The starting design was an antibody Fv set against an archaeal ArnR1-like winged helix-turn-helix domain-containing protein. Every structure and binding effect described here was predicted by computation, not measured. Residues are numbered sequentially along each chain.

Target sequence: MDEGFILANKFRRVIFDELVSGETDIKRIWKKNRMIPRVAQRIIDEFISGGIVEKKGNTYVFTEEGKKLVETIGK

Starting design: VH: QVQLVQSGAEVKKPGASVKVSCKAFGYTFTSHVIHWVRQAPGQGLEWVGWINPDLNVTNYAQKFQGRVTMTRDTSISTAYMELSRLRSDDTAVYYCARPAQQGGELEIWGQGTMVTVSS VL: DIQMTQSPSSVSASVGDRVTIACRASESITSSLNWYQQRPGKAPQLLIYAASNLQSGVPSRFSGSGSGTDFTLTINSLQPEDFATYYCQQHYRTPYTFGGGTKLEIK

Computed backbone of the complex, before any changes:
């Protein structure tokens, strides 16, 4: 999964940036941002299958691959 | 118990730098962002920025951009805030704070570090 | 930046009174608003998160309401220990700005 995939979609950007800021709960993210829950869940599932996010219990965190992508986008 | 313990009070001259430490206890240091908030004597609270200690990513209020640097040492569960080119209006208590388990609401606060900038 | 305006800047009230403190955001922040209590010489303490959720251990006489731009902290049946300064903070978009504070004095 690359930078372009995330930057091409506004909702992917929102979820990505919320995770960078330390938010780990997808429900809090979609409520804060007034997102449709199914859309938010689909995006987090895309990040998981793309190998940049993993689920730890009830939280979502970046993988080591995901952390490299965070560095790339922060440039 | 979850706790943030800050370094002691500092007295600095204008033009100097100060580095305040914030040591985390009772939780996995990299699992939460650390915020820095300051309060000048008799004044309100002012947000300085945050550091994500896992990602080593920072976000600073524009007012402090170019003068503040937030770092961390994960091996000792410690966050740092350094403020350079100090002036008298930087005199304040500097707090570190950690949000709740999954939010941005600042649940755990350090005891504060008084930084006095005087000639 | 999102500006947070608190009113009143100070209020003097008696034990048992009901006190209402207002906080207004310069743009919609949804419900991403926190309330803090700060006693003299102490660090702030979280009272309310997400506009209306009471933090664990906070007495039920405290309540919060509002969404969008207009928010309220209410203290029912004021107690002597409620002497403090109260701050709102938006957590919608950085910088996570605070209101100017409301100093509550107990007569």
């Amino acid at each position: 999964m690359d930078e372009g995939f995330i930057l091409a979609n506004k909702f992917r950007r929102v979820i990505f940036d919320e995770l960078v800021s330390g938010e780990t709960d997808i429900k809090r993210i979609w409520k804060k941002n007034r997102m449709i829950p199914r859309v938010a869940q689909r995006i987090i599932d895309e990040f998981i299958s793309g190998g940049i996010v993993e689920k730890k219990g009830n939280t979502y965190v970046f993988t080591e691959e995901g952390k490299k992508l965070v560095e790339t986008i922060g440039k | 118990q979850v706790q943030l313990v800050q370094s002691g009070a500092e007295v600095k001259k204008p033009g100097a730098s100060v580095k305040v430490s914030c040591k985390a206890f009772g939780y996995t240091f990299t699992s939460h962002v650390i915020h820095w908030v300051r309060q000048a004597p008799g004044q309100g609270l002012e947000w300085v920025g945050w550091i994500n200690p896992d990602l080593n990513v920072t976000n600073y209020a524009q007012k402090f951009q170019g003068r503040v640097t937030m770092t961390r040492d994960t091996s000792i569960s410690t966050a740092y805030m350094e403020l350079s080119r100090l002036r008298s209006d930087d005199t304040a208590v500097y707090y570190c704070a950690r949000p709740a388990q999954q939010g941005g609401e600042l649940e755990i606060w350090g005891q504060g570090t008084m930084v006095t900038v005087s000639s | 930046d999102i500006q947070m305006t608190q009113s009143p800047s100070s209020v003097s009230a008696s034990v048992g009174d009901r006190v209402t403190i207002a906080c207004r955001a310069s743009e919609s922040i949804t419900s991403s608003l926190n309330w803090y209590q700060q006693r003299p010489g102490k660090a702030p303490q979280l009272l309310i998160y997400a506009a209306s959720n009471l933090q664990s251990g906070v007495p039920s006489r405290f309540s919060g309401s509002g969404s969008g731009t207009d928010f309220t902290l209410t203290i029912n049946s004021l107690q002597p220990e409620d002497f403090a300064t109260y701050y709102c903070q938006q957590h919608y978009r950085t910088p996570y700005t605070f209101g100017g504070g409301t100093k509550l004095e107990i007569k």

In heavy-chain CDR-H2, W50, L55 and V57 gathered around target V20, a helix residue, and L55 also reached target F62 and K67. Heavy-chain N52 hydrogen-bonded to the V20 backbone, and heavy-chain D54 formed a salt bridge with K67. In CDR-H3, heavy-chain Q102 and E105 engaged the target around D25 and R28. Light-chain T30, H91 and Y92 made hydrogen bonds to target K32.

Round 1 changed light-chain S to G at position 32, and the variant was predicted to lose affinity. The serine had only grazed target K32, and glycine made no consistent contact. So faint a contact hardly explained the loss, although glycine may also have loosened CDR-L1.

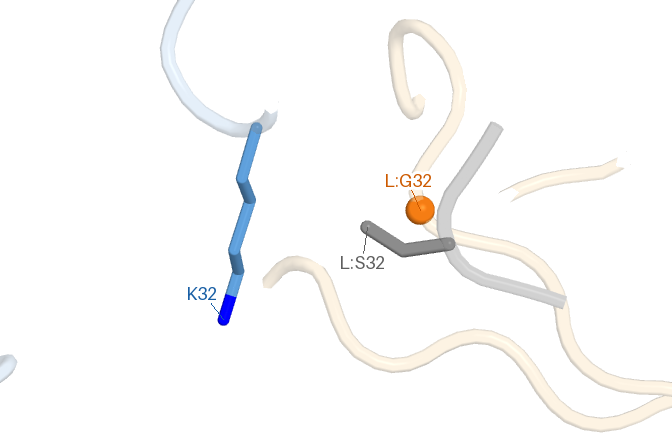
Light-chain S to G at position 32 near target K32, with the old side chain in gray, the new in orange and target residues in blue. In every panel, a dashed line is a polar contact in that particular model; a bond that most other predictions lack is treated as absent in the text.

Round 2 changed heavy-chain G to A at position 103, which according to the model likely had no effect on binding. This CDR-H3 glycine lay at the fringe of target E23 and R28, and the added methyl group brought only a further glancing contact with target G22. The starting design remained the template.

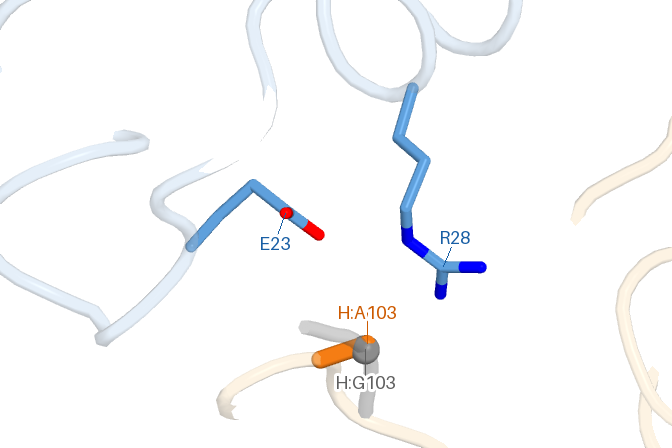
Heavy-chain G to A at position 103, with target E23 and R28.

Round 3 changed heavy-chain D to W at position 54, and the predicted effect on binding was essentially nil. The salt bridge to target K67 gave way to an indole ring lying against target E64 and K67, plus a backbone hydrogen bond to K67. Gains and losses apparently balanced, and the change was not kept.

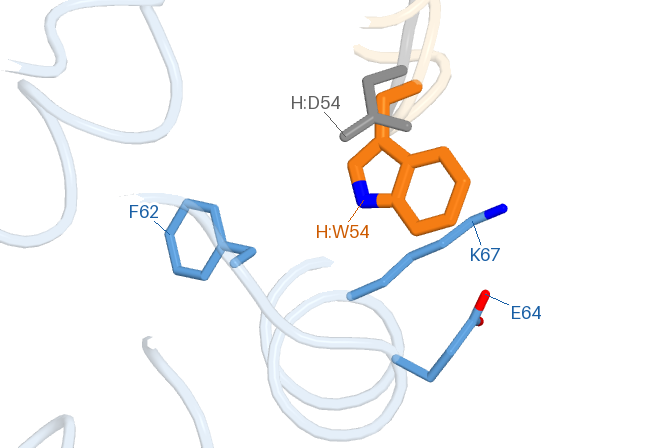
Heavy-chain D to W at position 54, with target F62, E64 and K67.

Round 4 changed heavy-chain D to F at position 54, and modelled binding was better than the template's. Phenylalanine made the contacts seen with tryptophan and also rested against target F62, suggesting that the smaller ring fitted this surface better. Elsewhere, heavy-chain Q101 gained a backbone hydrogen bond to target T24, while heavy-chain R72 came close to the like charge of target K67. The variant became the template.

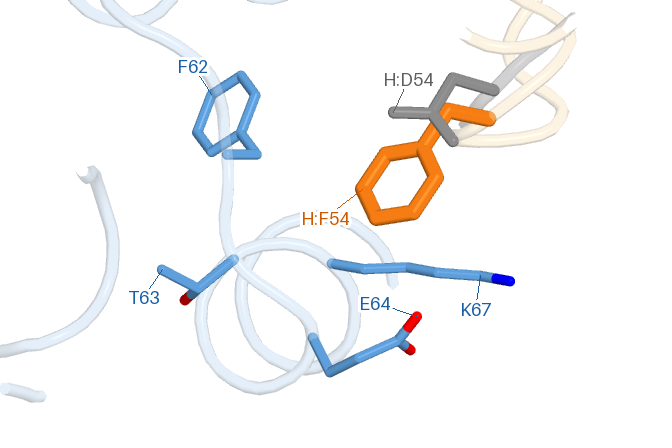
Heavy-chain D to F at position 54, with target F62, T63, E64 and K67.

Round 5 changed light-chain Y to N at position 92, after which the Fv was expected to bind far less tightly. The CDR-L3 tyrosine had lain against target K32 and made a backbone hydrogen bond to it, whereas asparagine scarcely reached it. A short amide probably could not cover the lysine's hydrocarbon stem as a ring did.

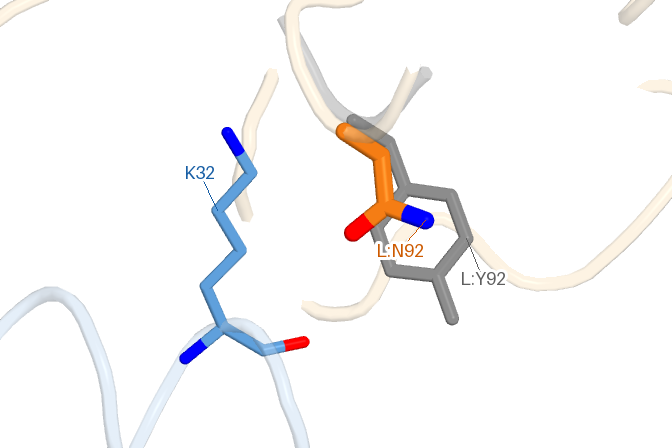
Light-chain Y to N at position 92, with target K32.

Round 6 changed heavy-chain F to L at position 54, and interaction with the target was predicted to be strongly disfavoured. Leucine still met target K67 but lost the backbone hydrogen bond to it and the contacts with target F62 and E64. The bond from heavy-chain Q101 to target T24 also disappeared. Hydrophobicity alone thus seemed insufficient here.

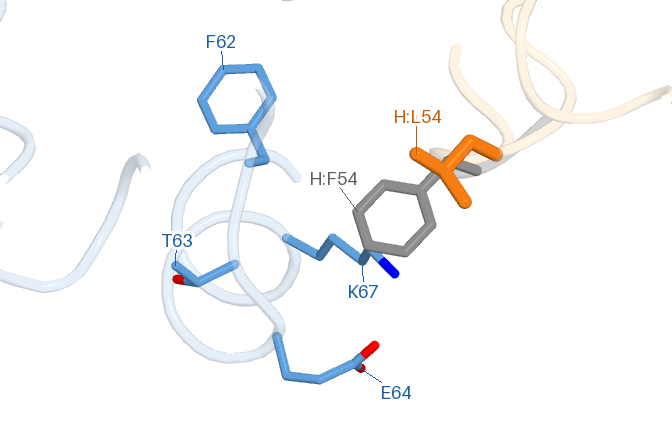
Heavy-chain F to L at position 54, with target F62, T63, E64 and K67.

Round 7 changed heavy-chain V to N at position 33, with a large predicted loss of affinity. This CDR-H1 valine had made only light contact with target V20, S21 and G22, yet the variant could not be placed reliably on the target. Those contacts did not explain the size of the loss, though a polar amide may be costly to enclose there.

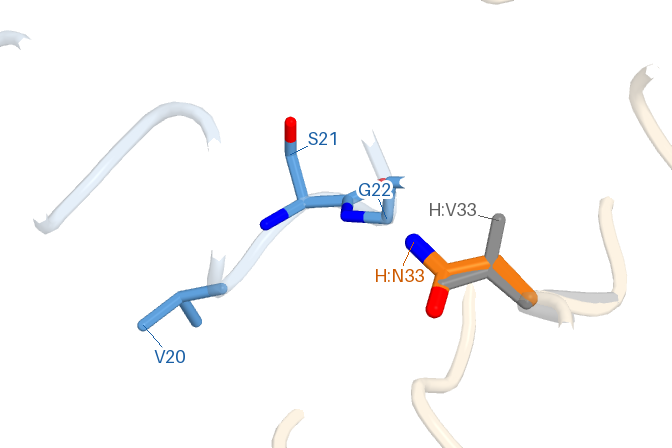
Heavy-chain V to N at position 33, laid onto the template's pose, with target V20, S21 and G22.

Round 8 changed heavy-chain N to F at position 52, which the model indicated would greatly diminish binding. Asparagine had hydrogen-bonded to the backbone of target V20, and no dependable binding geometry emerged with phenylalanine. Its side chain cannot make that bond and may also have crowded the site.

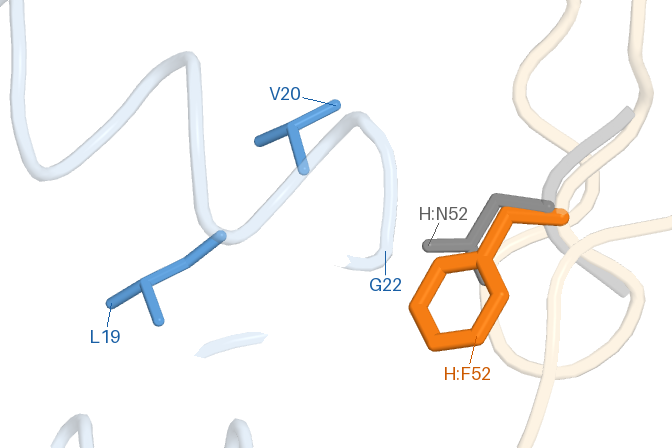
Heavy-chain N to F at position 52, laid onto the template's pose, with target L19, V20 and G22.

Round 9 changed heavy-chain F to I at position 54, and the computed effect was a sharp reduction in binding. Of the ring's contacts with target F62, E64 and K67, only a trace at K67 remained. Hydrogen bonds from heavy-chain Q101 to target T24 and from light-chain S28 to target R34 were also lost. Like leucine, isoleucine appeared to lack the reach and flat face that suited this patch.

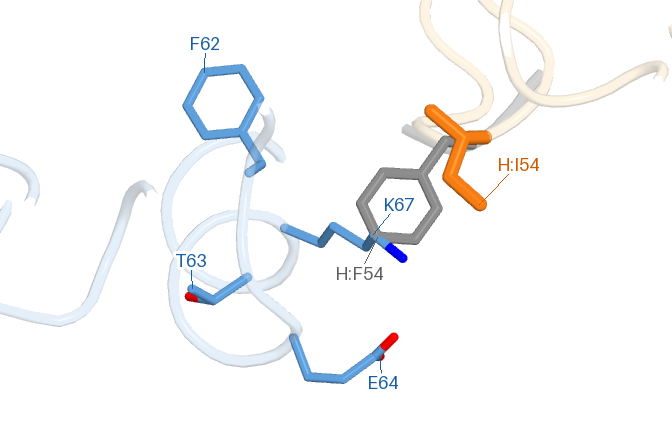
Heavy-chain F to I at position 54, with target F62, T63, E64 and K67.

Round 10 changed heavy-chain G to H at position 104, and predicted binding surpassed the template's. Glycine had only skimmed target E23 and R28, whereas histidine hydrogen-bonded to target S21. The imidazole plausibly helped by offering a polar partner where there had been no side chain. The change was carried forward.

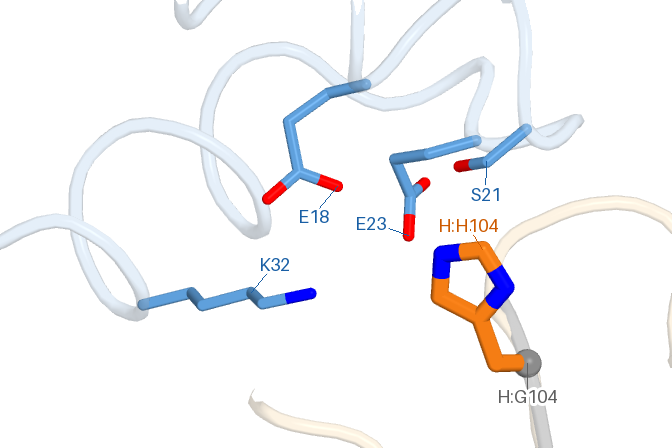
Heavy-chain G to H at position 104, with target E18, S21, E23 and K32.

Round 11 changed heavy-chain L to Y at position 55, and the Fv was expected to bind much less tightly. Leucine had nestled among target V20, F62, K67 and V70, while the variant's placement was uncertain. This largely nonpolar hollow probably could not accommodate a longer, hydroxyl-tipped ring.

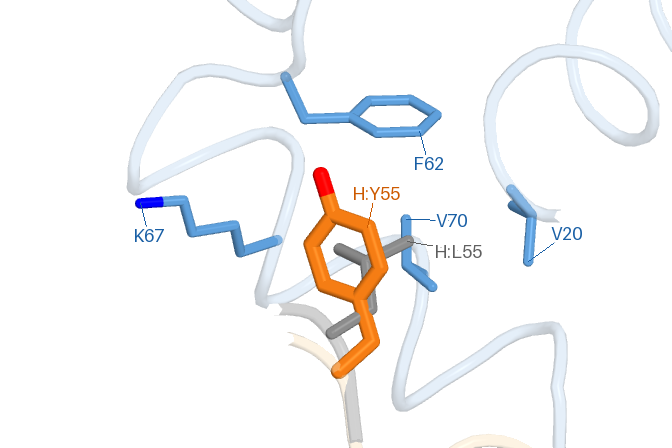
Heavy-chain L to Y at position 55, laid onto the template's pose, with target V20, F62, K67 and V70.

Round 12 changed heavy-chain W to I at position 50, and the modelled interaction was disfavoured. Tryptophan had covered target V20 and S21, but isoleucine retained only marginal contact with S21. The broad indole seemed to span a gap that the smaller side chain left open.

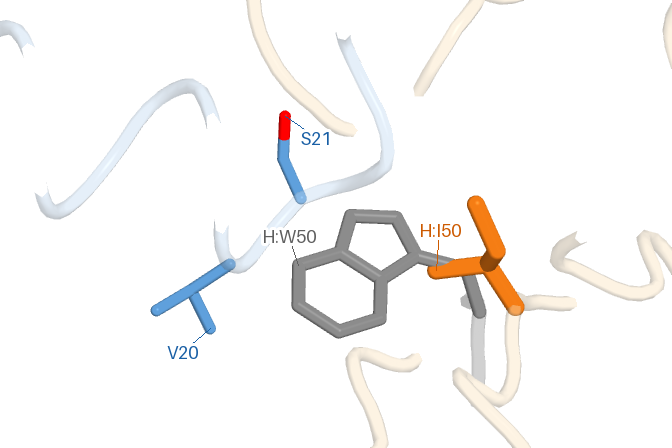
Heavy-chain W to I at position 50, with target V20 and S21.

Round 13 changed light-chain T to Q at position 30, and the variant lost predicted affinity. In the template, threonine leaned against target R34. Glutamine instead lay against target K32 and hydrogen-bonded to its backbone, while light-chain S28 lost its bond to R34. Extra contact with K32 apparently did not repay the release of R34.

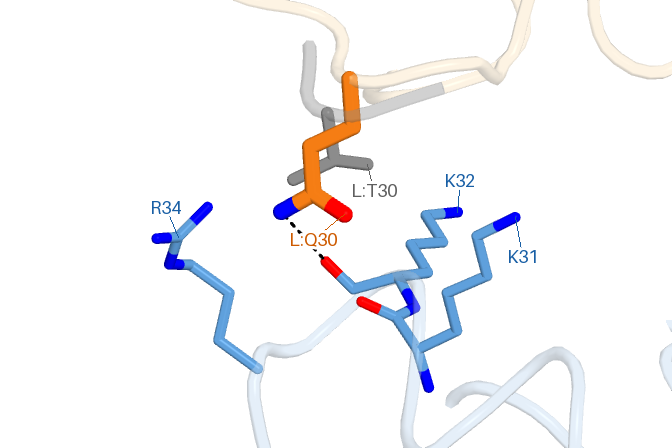
Light-chain T to Q at position 30, with target K31, K32 and R34.

Round 14 changed heavy-chain Q to S at position 102, which by the model's account likely enhanced binding. Glutamine had rested on target D25, whereas serine only brushed target E23, T24, D25 and R28. These contacts did not explain the gain, although a smaller residue may have let CDR-H3 settle more easily against the target loop. The variant became the template.

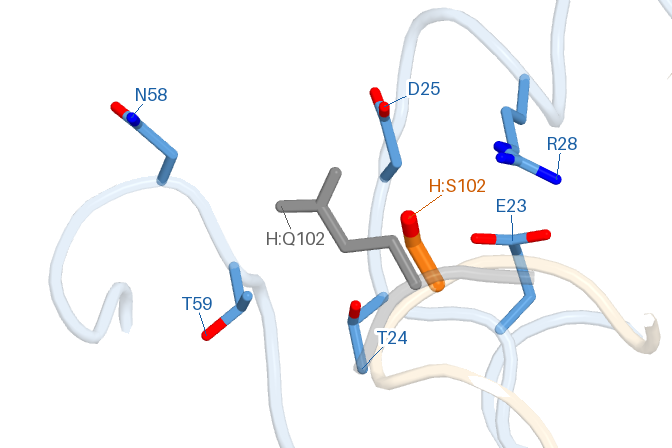
Heavy-chain Q to S at position 102, with target E23, T24, D25, R28, N58 and T59.

Round 15 changed light-chain Y to W at position 92, and the predicted effect was to reduce binding. Tryptophan preserved both the close contact and the backbone hydrogen bond with target K32, but light-chain S28 lost its bond to target R34. The larger ring may therefore have disturbed neighbouring CDR-L1.

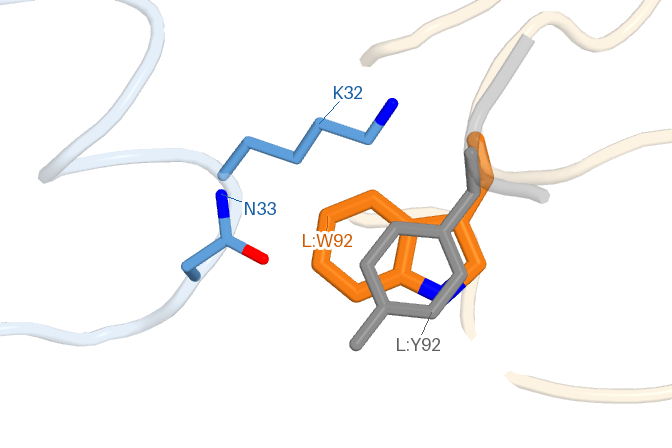
Light-chain Y to W at position 92, with target K32 and N33.

Round 16 changed heavy-chain E to G at position 105, and computed binding was worse than the template's. The salt bridge with target R28 vanished with no lasting contact in its place, and heavy-chain G103 lost a backbone hydrogen bond to target E23. Glutamate likely both matched the arginine's charge and steadied CDR-H3.

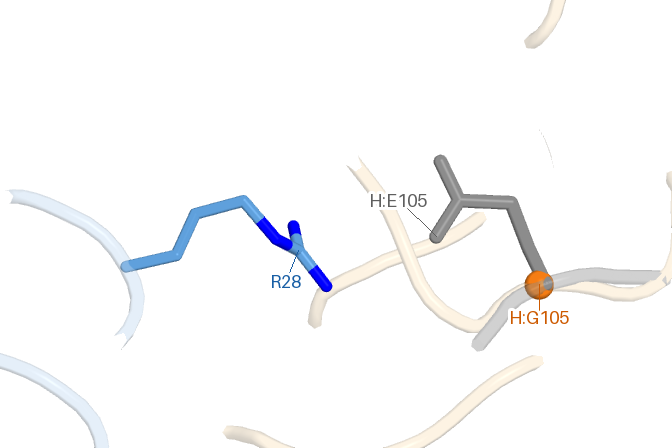
Heavy-chain E to G at position 105, with target R28.

Round 17 changed heavy-chain L to G at position 55, and the Fv was expected to bind far more weakly. The change removed the side chain that had sat among target V20, F62, K67 and V70, and no trustworthy arrangement of the complex was obtained. Together with the tyrosine result, this suggested a hollow that needed filling by a nonpolar group of about leucine's size.

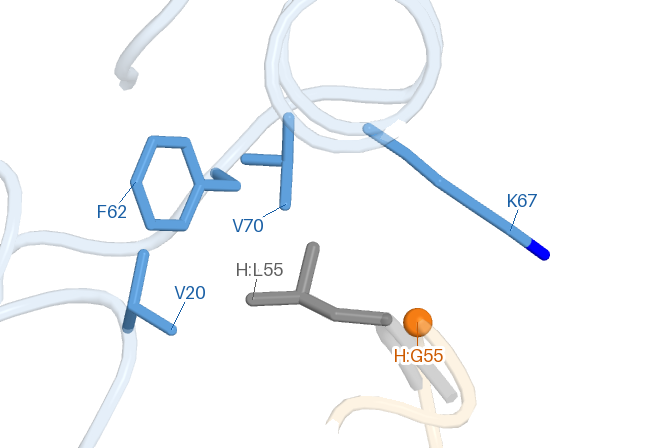
Heavy-chain L to G at position 55, laid onto the template's pose, with target V20, F62, K67 and V70.

The best design was the template from round 14, carrying three heavy-chain changes: D to F at position 54, Q to S at position 102 and G to H at position 104. It was predicted to bind far better than the starting design, and its interface was modelled with confidence.

Final design: VH: QVQLVQSGAEVKKPGASVKVSCKAFGYTFTSHVIHWVRQAPGQGLEWVGWINPFLNVTNYAQKFQGRVTMTRDTSISTAYMELSRLRSDDTAVYYCARPAQSGHELEIWGQGTMVTVSS VL: DIQMTQSPSSVSASVGDRVTIACRASESITSSLNWYQQRPGKAPQLLIYAASNLQSGVPSRFSGSGSGTDFTLTINSLQPEDFATYYCQQHYRTPYTFGGGTKLEIK

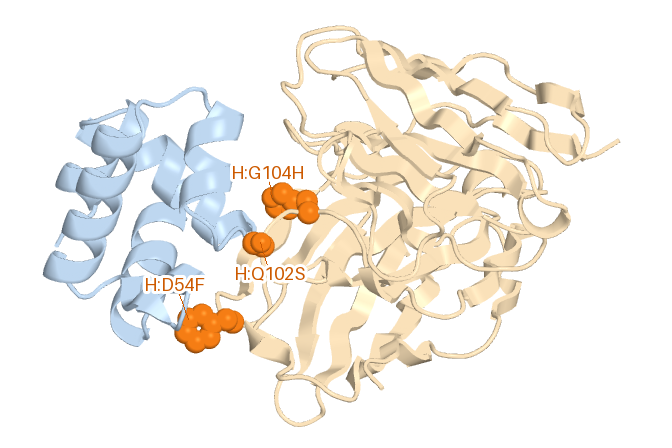
The final complex, with the target in pale blue, the Fv in pale orange and side chains that differ from the start as orange spheres.

Overall, the predictions favoured a closely fitted, mostly nonpolar CDR-H2 over target V20, F62, K67 and V70: heavy-chain tryptophan at 50, phenylalanine at 54 and leucine at 55, with asparagine at 52 bonding to the target backbone. Along target S21 to R28 they favoured polar heavy-chain residues, namely a small serine at 102, a hydrogen-bonding histidine at 104 and an acidic side chain at 105. Around target K32 and R34, they preferred light-chain T30, S32 and Y92, with the bond from light-chain S28 to R34 intact. The changes most to be avoided, by these predictions, were branched aliphatic residues at heavy-chain 54, tyrosine or glycine at heavy-chain 55, a bulky ring at heavy-chain 52, and asparagine in place of heavy-chain V33 or light-chain Y92.